Q: The target is bacterial Ribonuclease 3: MTDLDALQQRIGHYFHRPDLLRRALTHRSSLNENPQLTEDNERLEFLGDAVIDFVATAVLFEQFPELDEGELTRLRSALVRTEQLSRLARSFDLGAAVLLGRGEAETGGRERDALLCAAFEALVGALYLDADVQAVGTFLEPLLLPVAQETLSNQGHLDDKSRLQEWAQSALGATPHYATIAKSGPDHAKEFTVEAIIAKQRYGVGRGSSKQQAEQAAARAALDRTEAHRCR

The starting minibinder is: RRRRRLSPEEFLERRAEIMEKLFGPEGAEDFKEFLRSFLSGDFLALVKFKKKQPPEVFNLMLKYALEFKLFRR

Predicted complex (target, then binder):
């Protein structure tokens, strides 16, 4: 089994056009030393960047309907930044498959985040051309969702507001709503105070540098109230 | 022999004609709006657009938008 056969098994896609995969793995540094090669991976990287952005947005939009546009955009940025994509590339041992010029390889190119990110993006571009955007979705979704869930858990976004909504619906047949009751400070350092209201009662108050942060804090405070009374 | 390069307008017009032939005048107009959102980086608008379209329409619009982005580079 060739190195590319093993890589295709790890990807879960066997390329109908093997030249696309080979081109995705061709770093520009190799062209001077391989005159038979005519194209590097840069156009595939350009294509793959756009495809990754679309697919990541689609996955997040569908899986996290409670997030607003700003939250979705921020989460997507964390998932597709160079460090994260290079981490994915390393998980496929993609650096070992990249065709590099000797100098680039000797200076550690196979471990360089920027090179690995570009190769991963080019790989996605090649997958799109060899198949379609649905195949890219099938490839990317299981890679992106765990990172998205971990990122949101670290930020507290889905735990508190979502948990409060589930509790309020189950316990009271009601949906929480949030009202801004104070804004203070200069425009560049505003602080919002928000209350969480369920069934016409205030359940929690929270503060934050944005309305959304204050809402999450209010939901956390409300959950603390419900957990202290119910769980004890 | 070198291929003559289409202008961006010629490229778009040919694709809009195909969309019109396949999906009617609304298909051509939908593609032009799709392309504007794509080029501006408004991927959320594209996802919402995807939900309004049969898969074959959406896939062709995306293909043409990606080809146009590569063509202009």
């Amino acid at each position: 089994m060739t190195d590319l056969d093993a890589l295709q098994q790890r990807i879960g896609h066997y390329f109908h056009r093997p030249d696309l995969l080979r081109r995705a793995l061709t770093h520009r540094s190799s062209l001077n030393e391989n005159p038979q090669l005519t194209e590097d991976n840069e156009r595939l990287e350009f294509l793959g960047d756009a495809v990754i952005d679309f697919v990541a947005t689609a996955v997040l939009f569908e899986q996290f309907p409670e997030l607003d546009e700003g939250e979705l955009t921020r989460l997507r940025s964390a998932l597709v930044r160079t460090e994260q994509l290079s981490r994915l590339a390393r998980s496929f041992d993609l650096g070992a498959a990249v065709l590099l010029g000797r100098g680039e390889a000797e200076t550690g190119g196979r471990e360089r985040d920027a090179l690995l990110c570009a190769a991963f993006e080019a790989l996605v571009g090649a997958l799109y051309l060899d198949a379609d955007v649905q195949a890219v979705g099938t490839f990317l979704e299981p890679l992106l969702l765990p990172v998205a869930q971990e990122t949101l858990s670290n930020q507290g976004h889905l735990d508190d507001k979502s948990r409060l909504q589930e509790w309020a619906q189950s316990a009271l047949g009601a949906t929480p709503h949030y009202a801004t009751i104070a804004k203070s400070g200069p425009d560049h350092a505003k602080e919002f105070t928000v209350e969480a209201i369920i069934a016409k009662q205030r359940y929690g108050v929270g503060r934050g540098s944005s309305k959304q942060q204050a809402e999450q804090a209010a939901a956390r405070a409300a959950l603390d109230r419900t957990e202290a009374h119910r769980c004890r | 022999r070198r291929r003559r390069r289409l202008s961006p307008e010629e490229f778009l017009e040919r694709r809009a004609e195909i969309m019109e032939k396949l999906f009617g005048p609304e298909g051509a107009e939908d593609f032009k709006e799709f392309l504007r959102s794509f080029l501006s980086g408004d991927f959320l608008a594209l996802v919402k657009f995807k939900k309004k379209q049969p898969p074959e329409v959406f896939n062709l619009m995306l293909k043409y938008a990606l080809e146009f982005k590569l063509f202009r580079r």

A: All structures and changes in binding described here are computed predictions, with no measurement to confirm them.

Q: What does L46F/L66F do in the first trial?

A: Predicted affinity is far lower, and no reliable complex emerges. In the starting design, binder L46 rests on target F54, while binder L66 fits against target L47, V51 and Y128. Larger, stiffer rings may crowd these sites, but either edit could be responsible. The starting sequence remains the working design.

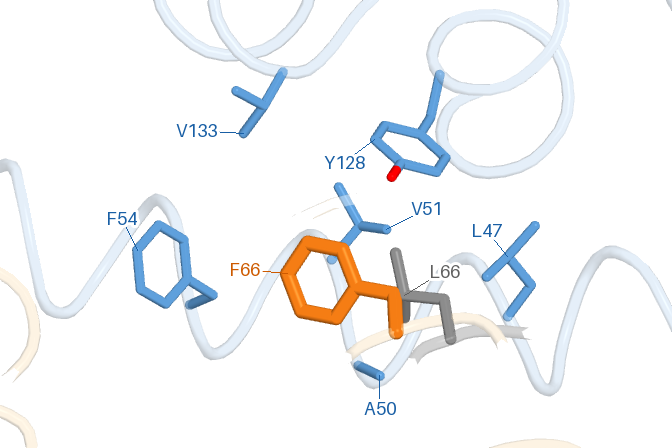
L66F near target L47, V51, F54 and Y128, with the old side chain gray, the new one orange and target residues blue. The close-ups each come from a single predicted structure, whose polar contacts are dashed; only those that persist from model to model count as bonds in the text.

Q: What about N59Q?

A: It is expected to hurt badly, leaving the binder's placement uncertain. N59, on the binder's fourth helix, hydrogen-bonds to target Q134. Glutamine keeps the amide but holds it one carbon farther out, which may spoil the geometry of that bond. The edit is dropped.

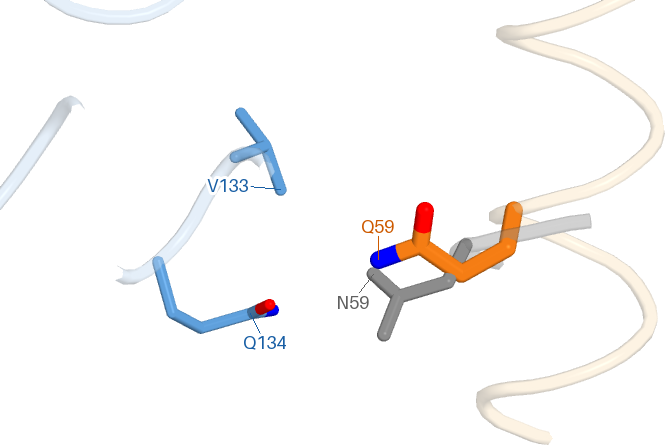
N59Q beside target V133 and Q134.

Q: How does F58Y/L66Q fare?

A: This is expected to be a much weaker binder, with no dependable pose, so neither edit stays. Binder F58 normally touches target F54, and L66 covers the patch around target L47 and V51. Both edits bring polar groups to oily surfaces, where shedding water is probably costly. Their effects cannot be separated.

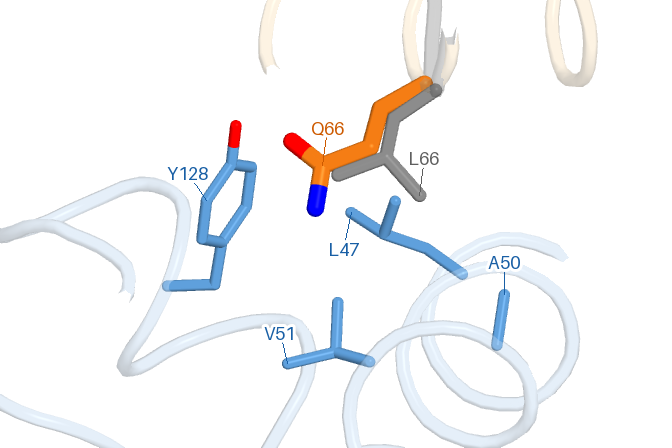
L66Q overlaid on the earlier design's pose, with target L47, A50, V51 and Y128.

Q: And L70D?

A: Predicted affinity is much lower, and the complex cannot be modelled with confidence. Binder L70, late in the fourth helix, lies against target F46. Aspartate is short and charged, so it probably makes a poor cover for an aromatic ring. Leucine stays.

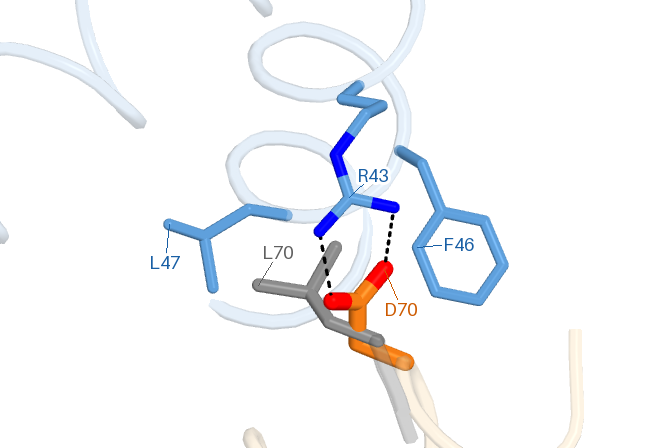
L70D with target R43, F46 and L47.

Q: What happens with L46W?

A: The edit is expected to hurt greatly, again without a trustworthy pose, and is discarded. Leucine here, in the binder's third helix, contacts target F54. Tryptophan is also hydrophobic but far bulkier. Together with the trial containing L46F, this suggests little room for a ring.

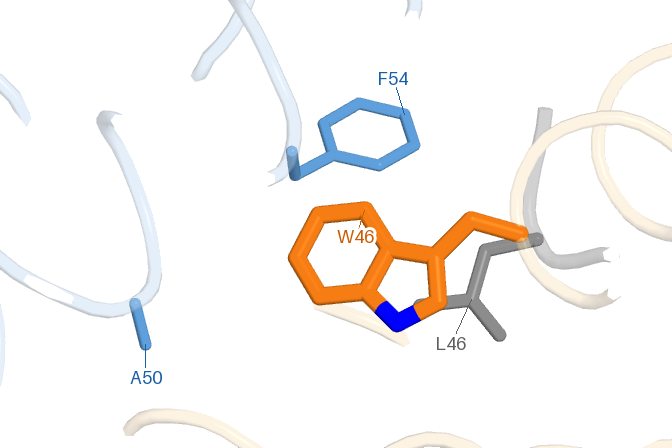
L46W placed on the earlier design's pose, near target A50 and F54.

Q: What comes of L44F/R73S?

A: Predicted affinity is about the same. At binder position 44, phenylalanine keeps leucine's contacts with target T57 and E69 but trades F61 for L72. At the binder's tail, serine still touches target F46, and hydrogen-bonds to target R43 where arginine bonded to the backbone of target E42. Binder K48 also gains a salt bridge to target E69, and the binder's L70 backbone a hydrogen bond to target R43. The gains and losses may cancel, and neither edit is kept.

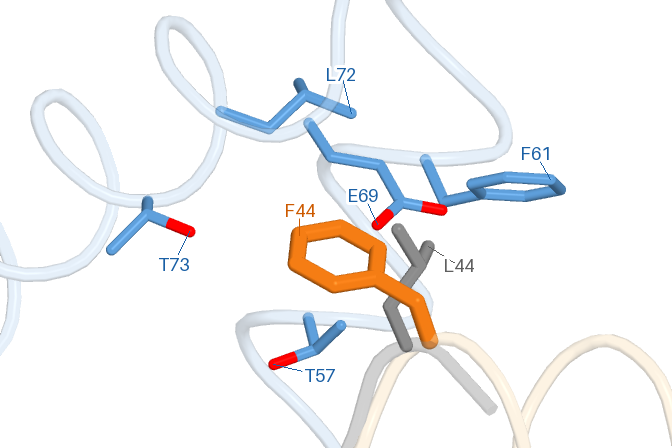
L44F among target T57, F61, E69, L72 and T73.

Q: What does N59H do?

A: A far weaker binder is expected, with no well-defined placement. Histidine can form hydrogen bonds, but its ring presents them differently from asparagine's amide. As with glutamine, the fit to target Q134 may be lost, so binder N59 stays.

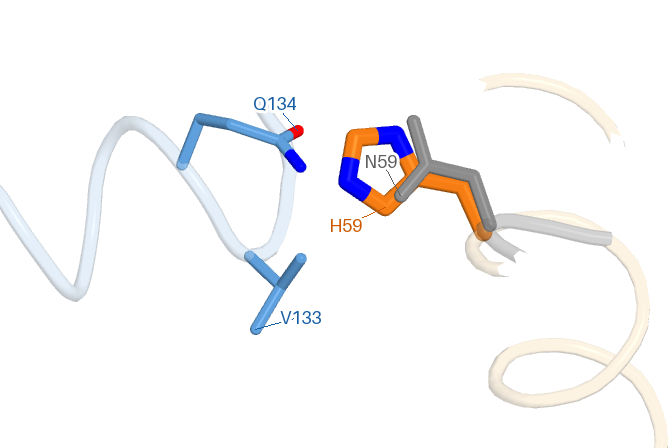
N59H superimposed on the earlier design's pose, beside target V133 and Q134.

Q: How about R73H on its own?

A: It is expected to help, and joins the working design. The binder's last residue gives up its hydrogen bond to the backbone of target E42 and keeps its contact with target F46. A compact ring may suit that aromatic neighbor better than a long, charged chain, though the contacts alone do not explain the gain.

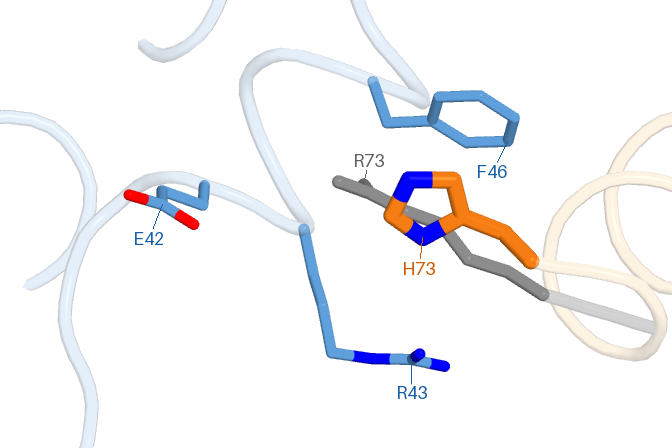
R73H with target E42, R43 and F46.

Q: What is the result of F43Y/L70M?

A: Predicted affinity is higher, and both edits are carried forward. Binder Y43, in the third helix, meets target D53, F54 and T57 just as phenylalanine did. Binder M70 retains the contacts that leucine makes in the working design, target F46 and L47, and adds R43. Unlike aspartate, methionine preserves the hydrophobic surface, and its flexibility may extend the fit. Neither edit can be credited alone.

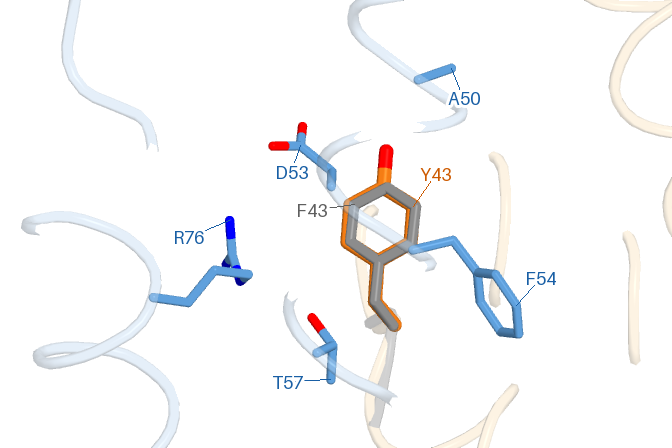
F43Y near target A50, D53, F54, T57 and R76.

Q: And V47A?

A: This is expected to be a weaker binder, so valine stays. From the third helix, binder V47 touches target F54, T57, A58 and F61. Alanine reaches only the last two, suggesting that valine's branches fill space that a single methyl group leaves empty.

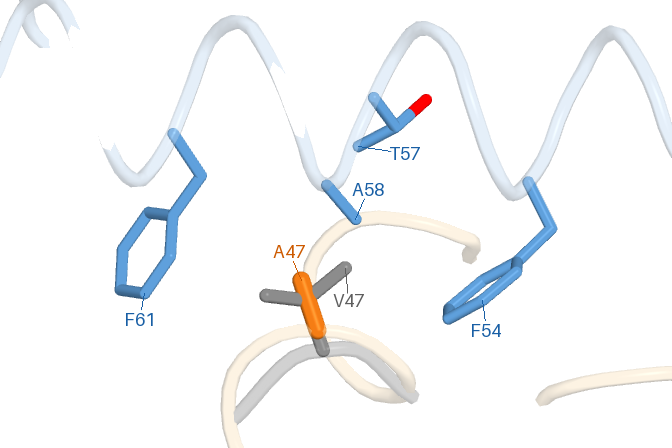
V47A amid target F54, T57, A58 and F61.

Q: What does H73Y change?

A: Predicted affinity is lower. Tyrosine at the binder's tail keeps histidine's contact with target F46 and adds one with R43. The contacts do not account for the loss, but they show that touching more of the target need not help. Histidine is retained.

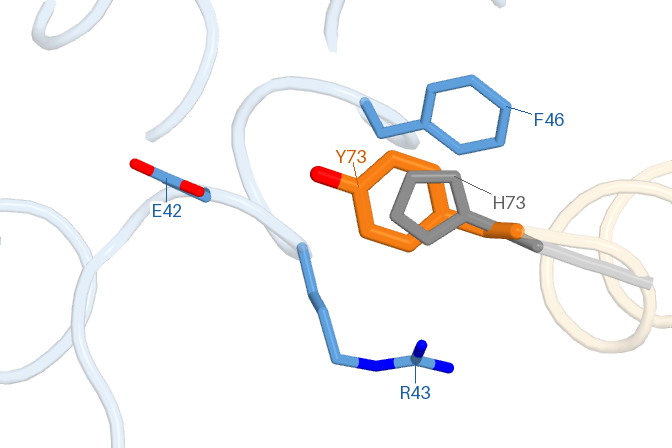
H73Y alongside target E42, R43 and F46.

Q: How does L46M turn out?

A: Little change in affinity is predicted, and the working design keeps leucine. Methionine rests on target F54 as leucine does. Elsewhere, binder Y43 gains a hydrogen bond to target D53, while binder K48 loses touch with target F61. A flexible chain of roughly leucine's size seems to fit where tryptophan does not.

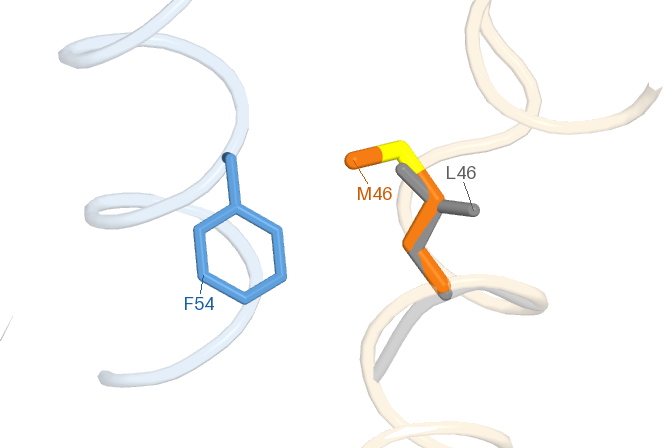
L46M next to target F54.

Q: What about L62F?

A: A stronger binder is expected, and the edit enters the working design. Leucine at this position in the binder's fourth helix touches target F54 and V133. Phenylalanine keeps both and also reaches V51 and Y128. The ring probably fills spare room between these hydrophobic and aromatic side chains.

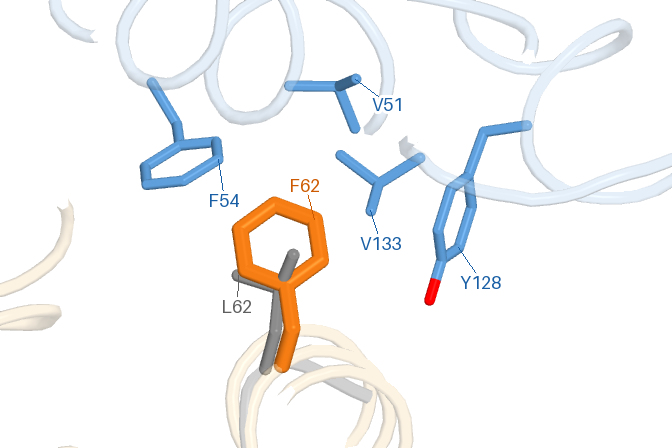
L62F among target V51, F54, Y128 and V133.

Q: What effect does P55E have?

A: Predicted affinity is essentially unchanged. Binder P55, at the start of the fourth helix, has no lasting contact with the target. Glutamate reaches target Q134, but a touch at the rim, probably exposed to water, seems to add little. Proline remains.

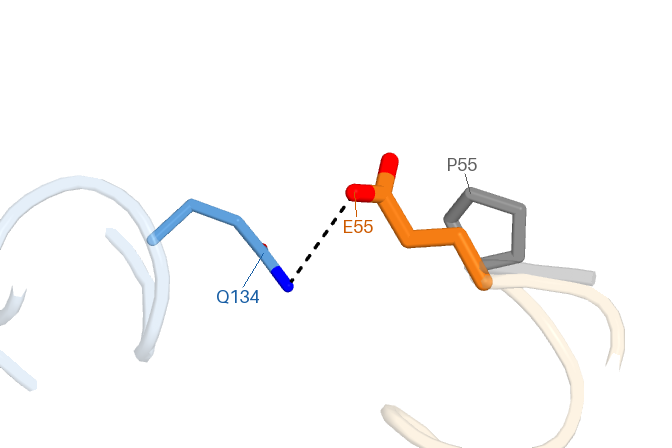
P55E near target Q134.

Q: And F58A/F62L?

A: The pair is expected to hurt severely and is not adopted. Alanine at binder position 58 loses the contact with target F54. Leucine at 62 still touches target F54 and V133 but no longer reaches V51 or Y128. That reversal undoes the previous gain, and the larger size of this loss suggests that removing the binder's F58 ring costs something too.

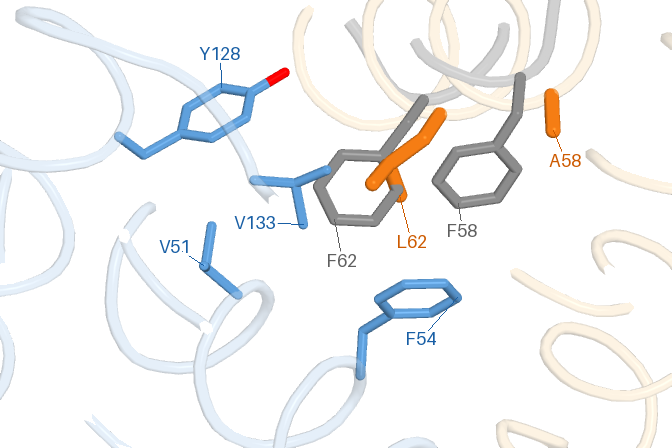
F62L and F58A with target V51, F54, Y128 and V133.

Q: What does K69L do?

A: It is expected neither to help nor to hurt noticeably, so lysine stays. Binder K69, near the end of the fourth helix, lies against target F46 and A50, whereas leucine touches only F46. Lysine's hydrocarbon stem may already supply the nonpolar surface needed here.

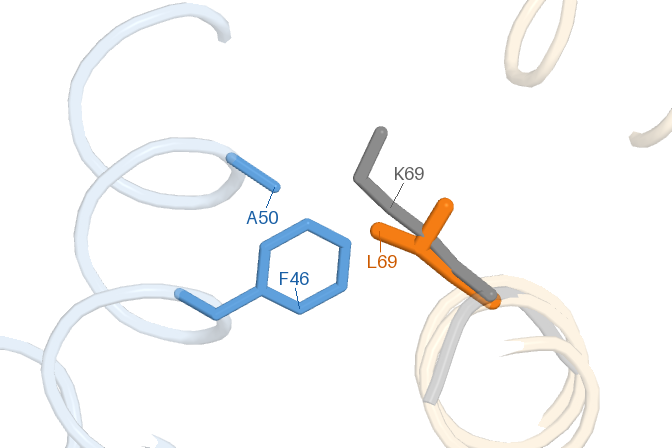
K69L beside target F46 and A50.

Q: Which design comes out best overall?

A: The working design with F43Y/L62F/L70M/R73H, which has a confidently modelled interface and is expected to be a far stronger binder than the start: RRRRRLSPEEFLERRAEIMEKLFGPEGAEDFKEFLRSFLSGDYLALVKFKKKQPPEVFNLMFKYALEFKMFRH

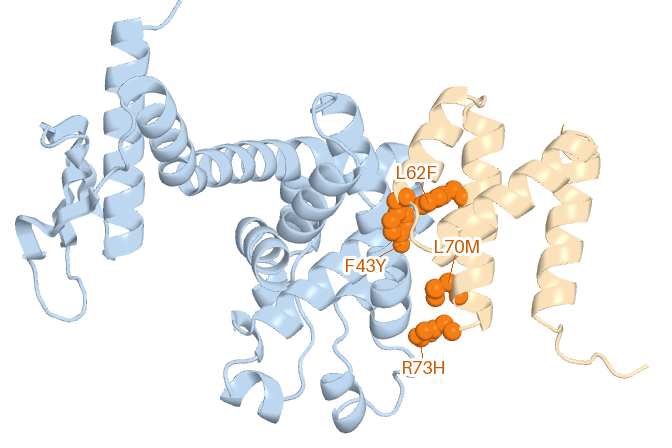
The whole final complex, with the target pale blue, the binder pale orange and side chains that differ from the start as orange spheres.

Q: What does this target want from a binder?

A: The predictions favor close-fitting, mostly hydrophobic side chains on the binder's third and fourth helices, covering the target's helical face from F46 through F54 to F61. Around target F54, that means an aromatic ring at binder position 43, leucine or methionine at 46, valine rather than alanine at 47, and phenylalanine at 58 and 62, the latter also reaching target V51, Y128 and V133. Binder L66 continues the cover over target L47 and V51. Near target F46, the predictions favor a nonpolar chain such as methionine at binder position 70 and histidine at 73. Asparagine at binder position 59, hydrogen-bonded to target Q134, is preferred to both alternatives tried.

On the binder, they argue against a bulky ring at 46, aspartate at 70, tyrosine at 73 and smaller side chains at 47 or 62. Changes at 58 and 66 call for caution, although those were tried only in pairs. Positions 55 and 69 look more tolerant, and an added contact is not enough by itself to make predicted affinity higher.